# Mutating a nanobody against a TetR-like domain

The target, a TetR-like C-terminal domain-containing protein from Streptosporangiaceae: MPDRIAGWERLFDHVDRHHRLYAALLGRRGDPSFSARLREHCVELARDRLRNVRDHNASDTGQEMPPGELELVFAANLTLTAIIWWLEQHRPLPARQMAEAVVRFATQGYFGALSLDVLPPRP

The starting nanobody: QVQLQESGGGLVEAGGSLRLSCLGSGLTSTFEIMGWFRQAPGKEREFVASIGEDGITINYADSVKGRFTISRDNAKNTVYLQMSSLKPEDTAVYYCAGILKDFNLVWGQGTQVTVSS

In silico complex, binder last:
């Protein structure tokens, strides 16, 4: 199976290859229209993942579900913020580790990503 | 292979003007965003200006706002930088950049601008 983070890993790899432009484009003196377009890409990345999850589940129920626009916006801004932090810190982690962290936070929330369980452990 | 080529650099006296051009080639479509960066000796490359495909989403670095104007011609895949009221601190190599769909990045080779006092 293609892994669940492949789209995010490709994004971080791309940013890594062009990190000086992205650092300049995403920083304080950067380009707000570029940031907005990157955010739009991150929304589509999250939407594609959500669509794939629902397609796998839809064969069981047949129900059409709402898009979850708020949650997509959160996932997109999380991703963008992670990219900006990563560039500001001079890329201290490999692209795959960044992708894994972003996806874990987006799917498990703050406490889950930090292993601060107020819920039962997952299998 | 997608390429960007700058032209129009040179030596100019303070207070003068120059117009830089950057031609894209090897494209099947237009750049999503085109822009200009500059790098003075011993310094980091810094953002100067950018312009979106719509031709109206334009951003300038604070240091050039009011003196530089960016524009583009999508039919020619060309971006321009009109520089006016030039100062010695504008001396740098100026680089064209373009962002393609999927965030592919293309840089030009750079053109030297030297502003004498």
């Amino acid at each position: 199976m293609p892994d669940r983070i492949a789209g995010w890993e490709r994004l971080f790899d791309h940013v890594d290859r062009h990190h000086r432009l992205y650092a300049a484009l995403l920083g304080r003196r950067g380009d707000p229209s570029f940031s907005a377009r990157l955010r739009e890409h991150c929304v589509e990345l999250a939407r594609d993942r959500l669509r794939n999850v629902r397609d796998h589940n839809a064969s069981d129920t047949g129900q059409e579900m709402p898009p979850g626009e708020l949650e997509l916006v959160f996932a997109a801004n999380l991703t963008l913020t992670a990219i900006i932090w990563w560039l500001e810190q001079h890329r201290p982690l490999p692209a795959r580790q960044m992708a894994e962290a972003v996806v874990r936070f987006a799917t498990q929330g703050y406490f889950g990503a930090l292993s601060l369980d107020v819920l039962p452990p997952r299998p | 292979q997608v390429q960007l080529q700058e032209s129009g650099g040179g030596l100019v006296e303070a207070g003068g003007s120059l117009r830089l051009s950057c031609l894209g080639s090897g494209l099947t479509s237009t750049f999503e965003i085109m822009g200009w960066f500059r790098q003075a000796p011993g310094k980091e490359r810094e953002f100067v200006a950018s312009i979106g495909e719509d031709g109206i989403t334009i951003n300038y670095a604070d240091s050039v706002k009011g003196r530089f104007t960016i524009s583009r011609d999508n039919a020619k895949n060309t971006v321009y930088l009109q520089m006016s009221s030039l100062k010695p601190e504008d001396t740098a190599v100026y680089y064209c950049a373009g962002i393609l769909k999927d965030f592919n990045l293309v840089w030009g080779q750079g053109t030297q601008v030297t502003v004498s006092s």

The site was largely helical. Nanobody framework residues Phe37, Phe47 and Trp107 covered a hydrophobic patch formed by target Leu21, Ala24 and Leu25. Of the nanobody's binding loops, CDR1 met target Phe34 and Arg37, CDR2 hydrogen-bonded to a loop at target Asp31, and CDR3 reached from target His14 to His41. Residues are numbered sequentially along each chain, not by an antibody scheme.

All structures and binding effects here were computed, not measured. Each design was made by mutating the best nanobody so far, called the reference, and was compared with it.

## Design 1

The first design combined S29F, I56R, L100F and L105P. Of the original residues, only Leu105 in CDR3 had steady contacts, with target His18 and Leu21. The design was predicted to bind more tightly and became the reference.

Pro105 kept both contacts and added target His14, while the other new side chains made no lasting contact. Nanobody Phe47 gained packing on target Gly30 and Asn59 a hydrogen bond to target Ser33, although Phe103 lost its backbone bond to target Tyr22. Proline may have stiffened CDR3 in a useful shape, but no single mutation could be credited.

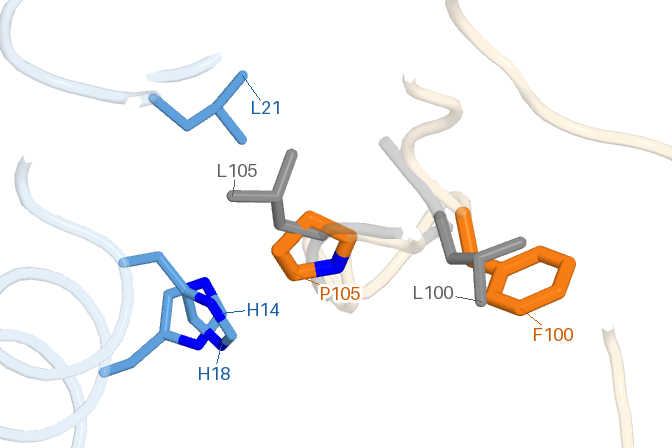
L105P and L100F near target His14, His18 and Leu21, with old side chains in gray, new ones in orange and target residues in blue. Each close-up shows one of several predicted models, with close polar atoms joined by dashes; the description keeps to bonds found in a majority of the models.

## Design 2

I33N, S50R, I99T and F103Y came next. Ile33 had packed against target Phe34 and Arg37, Ile99 against Phe34, and Ser50 had hydrogen-bonded to target Asp31. Phe103 had lain against target Phe34, Arg37, Leu38 and His41, with its backbone bonded to His14.

The design ranked far lower and could not be placed reliably on the target. Making the side chains around target Phe34 more polar may have spoiled the hydrophobic packing, and the bulk of Arg50 was another suspect.

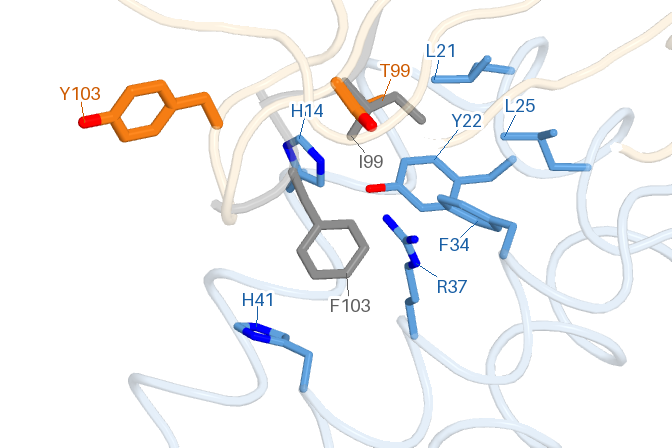
F103Y and I99T overlaid on the reference pose, with target His14, Leu25, Phe34, Arg37 and His41.

## Design 3

This design carried I33P, G52V, N104Q and P105K. Ile33 had contacted target Phe34 and Arg37, and Pro105 target His14, His18 and Leu21. Asn104 had only grazed His14, and Gly52 had no steady partner.

Predicted binding was much weaker, and the binding geometry became uncertain. Lysine brought charge to a packing position, while adding proline and removing glycine could each have distorted a loop.

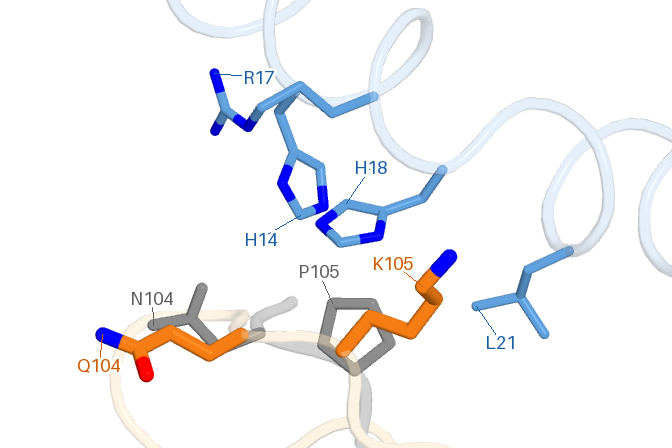
P105K and N104Q overlaid on the reference pose, near target His14, Arg17, His18 and Leu21.

## Design 4

N104F alone replaced the CDR3 asparagine that brushed target His14. It was predicted to weaken binding, and no dependable pose emerged. So slight an original contact did not explain the loss, though a hydrophobic ring may have been poorly suited to the interface rim.

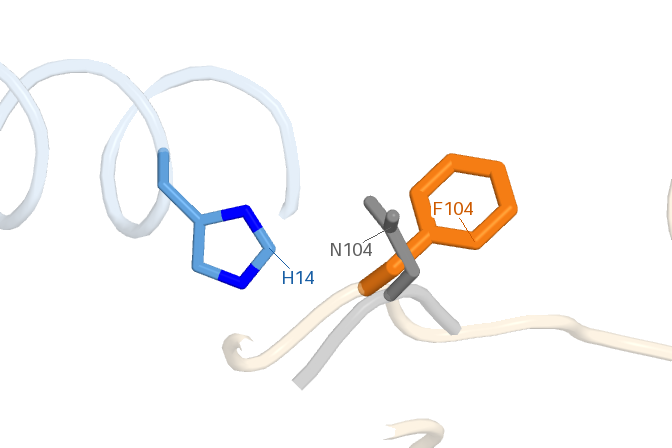
N104F beside target His14.

## Design 5

E32D, G55R and F100Y were combined with P105L, which restored the starting leucine. Glu32 had formed a salt bridge with target Arg37, and Pro105 had rested on target His14, His18 and Leu21. Gly55 and Phe100 had no consistent contacts.

This nanobody ranked lower, with its placement unresolved. Aspartate is one carbon shorter than glutamate and may have met Arg37 less well, or CDR3 may have missed the rigidity of proline.

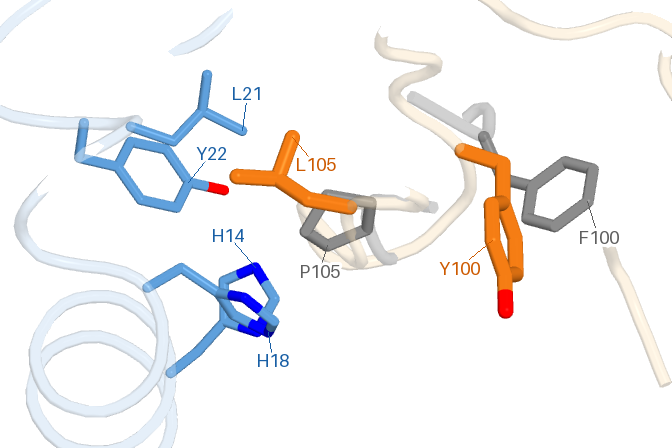
P105L and F100Y with target His14, His18, Leu21 and Tyr22.

## Design 6

S50D, I99L, N104V and P105K changed CDR2 and CDR3 together. Ser50 had bonded to target Asp31 and Ile99 had packed on target Phe34. Asn104 had skimmed target His14, which Pro105 contacted along with His18 and Leu21.

The combination was predicted to weaken binding greatly and gave no trustworthy complex. Asp50 would have faced another negative charge in target Asp31, and Lys105 was again a possible culprit.

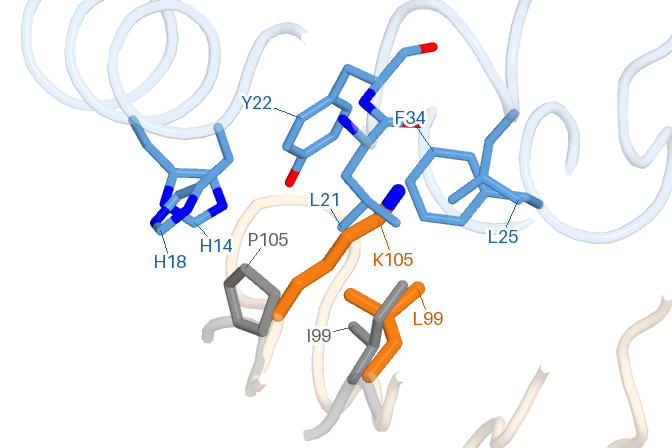
P105K and I99L overlaid on the reference pose, with target His14, His18, Leu21 and Phe34.

## Design 7

P105K was now made by itself, removing the ring that lay against target His14, His18 and Leu21. The mutant ranked far lower and had no well-defined pose.

This mutation was therefore enough for a large predicted loss, and could have accounted for designs 3 and 6. Leucine and proline, which had both packed here, are nonpolar. Lysine's charge would probably have been costly to bury against target Leu21.

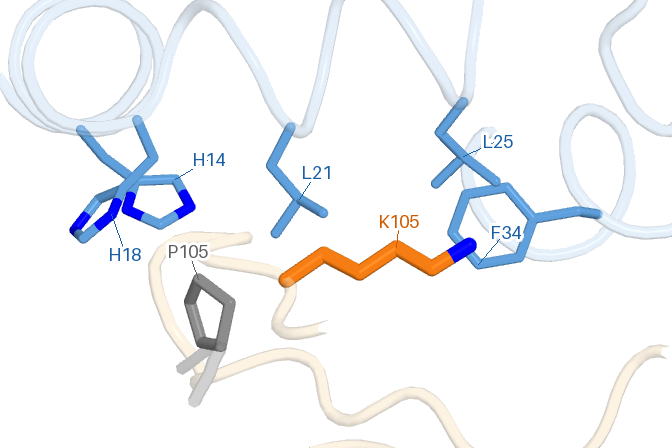
P105K with target His14, His18, Leu21, Leu25 and Phe34.

## Design 8

N104H and P105R altered adjacent residues: Asn104, at the edge of target His14, and Pro105, on target His14, His18 and Leu21. The nanobody was predicted to bind much more weakly, in no clear orientation. Arginine's contribution was not isolated, but the result agreed with position 105 disfavoring a long, positive side chain.

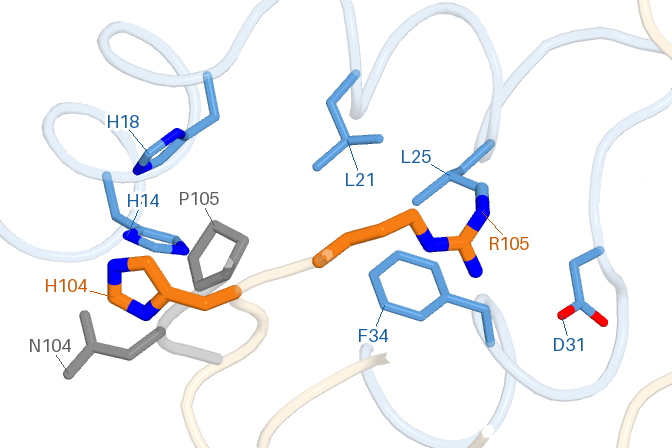
P105R and N104H near target His14, His18 and Leu21.

## Design 9

Here the mutations were I33L, S50D, T57S and F103D. Ile33 had met target Phe34 and Arg37, Ser50 had bonded to target Asp31, and Thr57 had lightly touched target Ser33. Phe103 had spanned target Phe34, Arg37, Leu38 and His41.

The design ranked far below the reference, and its contacts could not be assigned. A small, charged Asp103 was unlikely to replace the packing of an aromatic ring, and Asp50 again risked repelling target Asp31.

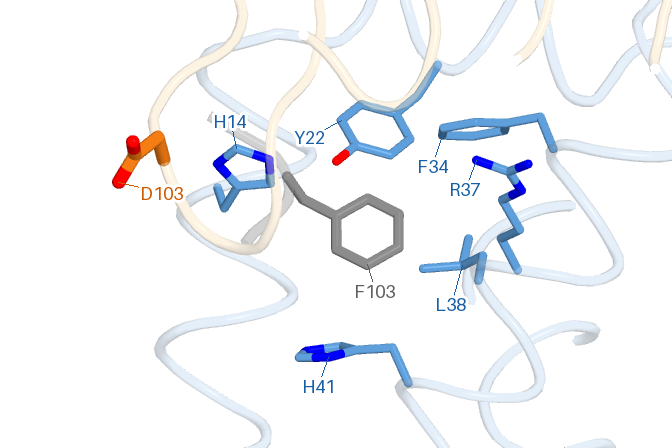
F103D overlaid on the reference pose, among target Phe34, Arg37, Leu38 and His41.

## Design 10

S50K and T57D replaced the CDR2 residues that hydrogen-bonded to target Asp31 and grazed target Ser33, respectively. The pair was predicted to weaken binding and left the pose in doubt.

Lysine might seem a natural partner for Asp31, but a salt bridge needs suitable geometry, and lysine may have been too long for a space that fitted serine. Asp57 also put a negative charge near the same target loop.

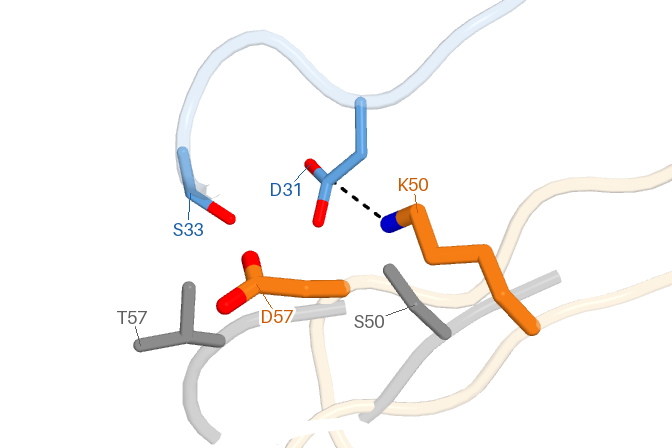
S50K and T57D with target Asp31 and Ser33.

## Design 11

S50K returned with T57Q, N59T and I99L. Ser50 and Asn59 had both bonded to target Asp31. Asn59 had also bonded to target Ser33 and packed against Asp31 and Pro32. Thr57 had brushed Ser33, and Ile99 had rested on target Phe34.

The design ranked lower, without a credible pose. Replacing both partners of Asp31 plausibly disrupted the hydrogen-bond network, although I99L could also have contributed.

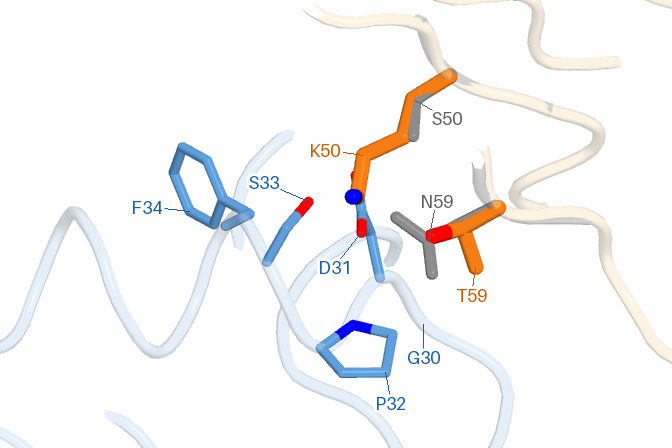
N59T and S50K overlaid on the reference pose, beside target Gly30, Asp31, Pro32, Ser33 and Phe34.

## Design 12

E32D and I33V each shortened a CDR1 side chain by one carbon. Glu32 had paired with target Arg37, and Ile33 had packed against target Phe34 and Arg37.

Weaker binding was predicted, and the complex was poorly defined. Both mutations preserved chemical character, so lost reach was a reasonable explanation, though their effects could not be separated.

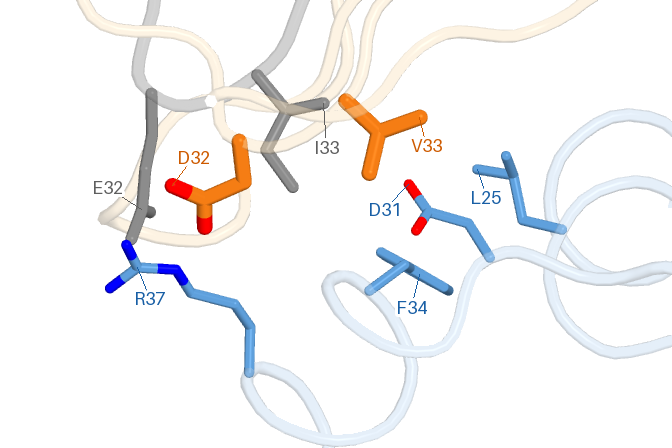
I33V and E32D with target Leu25, Asp31, Phe34 and Arg37.

## Design 13

I33V, F103Y, N104F and P105R were then combined. Ile33 and Phe103 had shared target Phe34 and Arg37, with Phe103 extending to Leu38 and His41. Asn104 had skirted target His14, and Pro105 had covered His14, His18 and Leu21.

This design ranked far lower and lacked a reliable placement. It joined Phe104, already unfavorable alone, to a positive charge at 105, so it revealed little about Val33 or Tyr103.

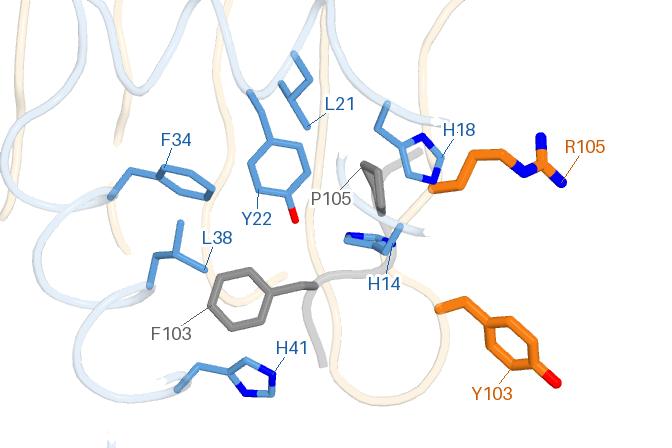
P105R and F103Y overlaid on the reference pose, with target His14, His18, Leu21, Phe34 and His41.

## Design 14

N104R alone replaced the asparagine that made marginal contact with target His14. The nanobody was predicted to bind much more tightly and became the new reference.

Arg104 still only grazed His14. Elsewhere, nanobody Glu46 gained a salt bridge with target Arg29, and Pro105 lost contact with His14. The local contacts did not explain so large a gain. Arginine may have tolerated a solvent-exposed rim better than phenylalanine had, or subtly shifted the pose.

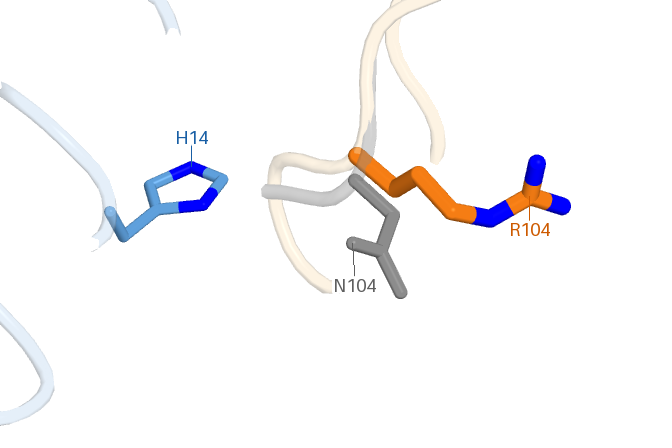
N104R beside target His14.

## Design 15

I33L and F103V were made in the new reference. There, Ile33 had only lightly touched target Phe34 and Arg37, whereas Phe103 had packed against target His14, Phe34, Arg37, Leu38 and His41.

The mutations were predicted to weaken binding sharply, and the pose became unreliable. Valine is hydrophobic but probably too small to fill the ring's place, though an effect of Leu33 could not be excluded.

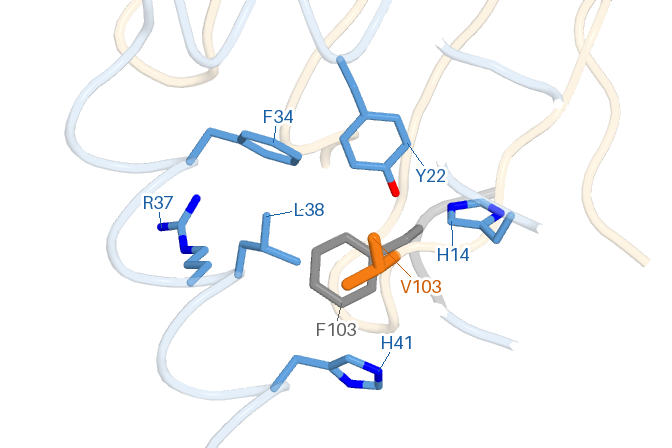
F103V among target His14, Tyr22, Phe34, Arg37, Leu38 and His41.

## Design 16

This design carried E32Q, I33A, N59F and F103Y. Glu32 had formed the salt bridge with target Arg37, Ile33 had skimmed target Phe34 and Arg37, and Asn59 had bonded to target Asp31 and Ser33. Phe103 had sat between target His14 and the helix bearing Phe34 and His41.

It ranked far lower, with no convincing binding mode. Phe59 could not make asparagine's side-chain hydrogen bonds, Ala33 offered little packing surface, and the Tyr103 hydroxyl may have lacked room.

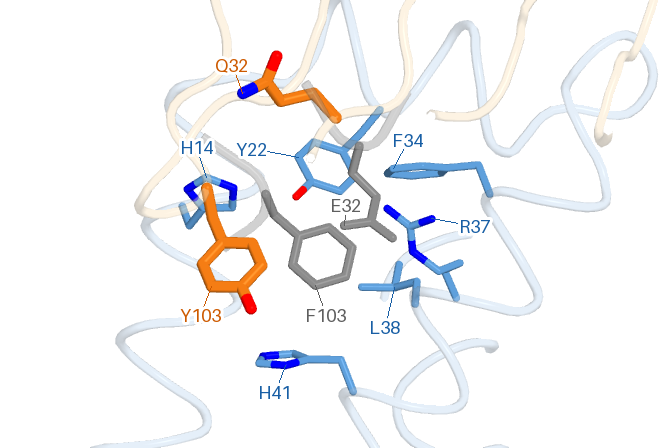
F103Y and E32Q overlaid on the reference pose, with target His14, Phe34, Arg37, Leu38 and His41.

## Design 17

E32T and I33M replaced the glutamate paired with target Arg37 and the isoleucine that brushed target Phe34 and Arg37. They were predicted to strengthen binding, and this design became the reference.

Thr32 hydrogen-bonded to Arg37, and Met33 packed against target Leu25 and Phe34. The salt bridge from nanobody Glu46 to target Arg29 disappeared, so neither it nor the Glu32 bridge appeared essential. Methionine's longer, flexible chain may have reached the hydrophobic patch better, although neither mutation was tested alone.

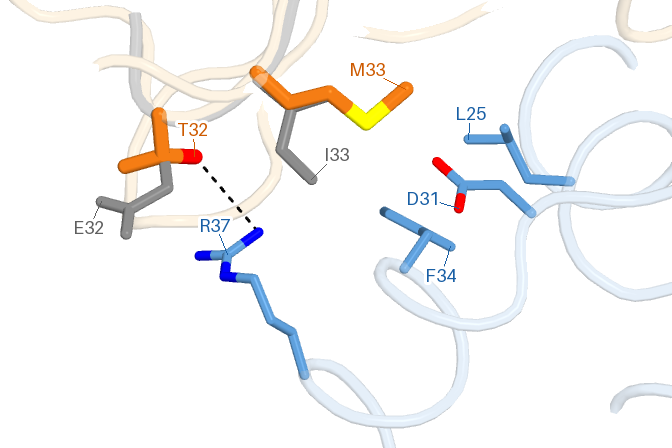
I33M and E32T with target Leu25, Asp31, Phe34 and Arg37.

## What the predictions favor

Design 17 was the best overall. It carried S29F, E32T, I33M, I56R, L100F, N104R and L105P, ranked far above the starting nanobody, and had a confidently modelled interface.

Its sequence: QVQLQESGGGLVEAGGSLRLSCLGSGLTFTFTMMGWFRQAPGKEREFVASIGEDGRTINYADSVKGRFTISRDNAKNTVYLQMSSLKPEDTAVYYCAGIFKDFRPVWGQGTQVTVSS

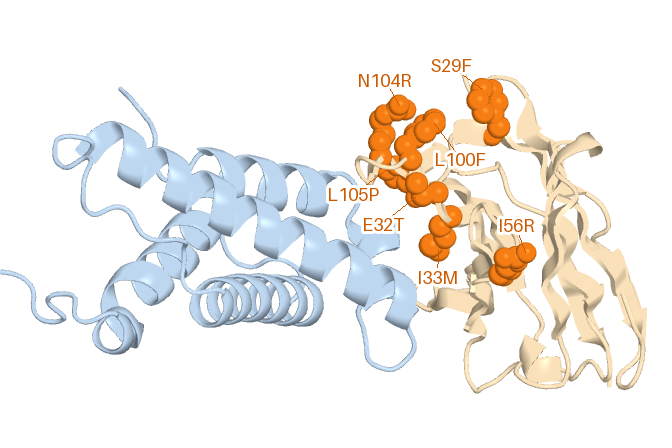
The final complex, with the target in pale blue, the nanobody in pale orange and side chains that differ from the start as orange spheres.

The predictions favored nonpolar cover for target Leu21, Ala24, Leu25 and Phe34, supplied by nanobody Met33, Phe37, Phe47, Ile99, Pro105 and Trp107. Phe103 added broad aromatic packing and a backbone hydrogen bond to target His14. Every design replacing it ranked far lower, though always with other mutations present.

Small, neutral polar side chains suited the polar contacts: Ser50 and Asn59 at the target's Asp31 loop, and Thr32, alongside Met33, at target Arg37. Arginine was favored at 104, for reasons that remained unclear. Nanobody Arg45 lay near target Arg20, a possible repulsion that went untested.

The clearest things to avoid were lysine at 105 and phenylalanine at 104, each unfavorable alone. Combined mutations also argued against arginine at 105, a charge at 50, the loss of Asn59, and smaller side chains at 33 or 103.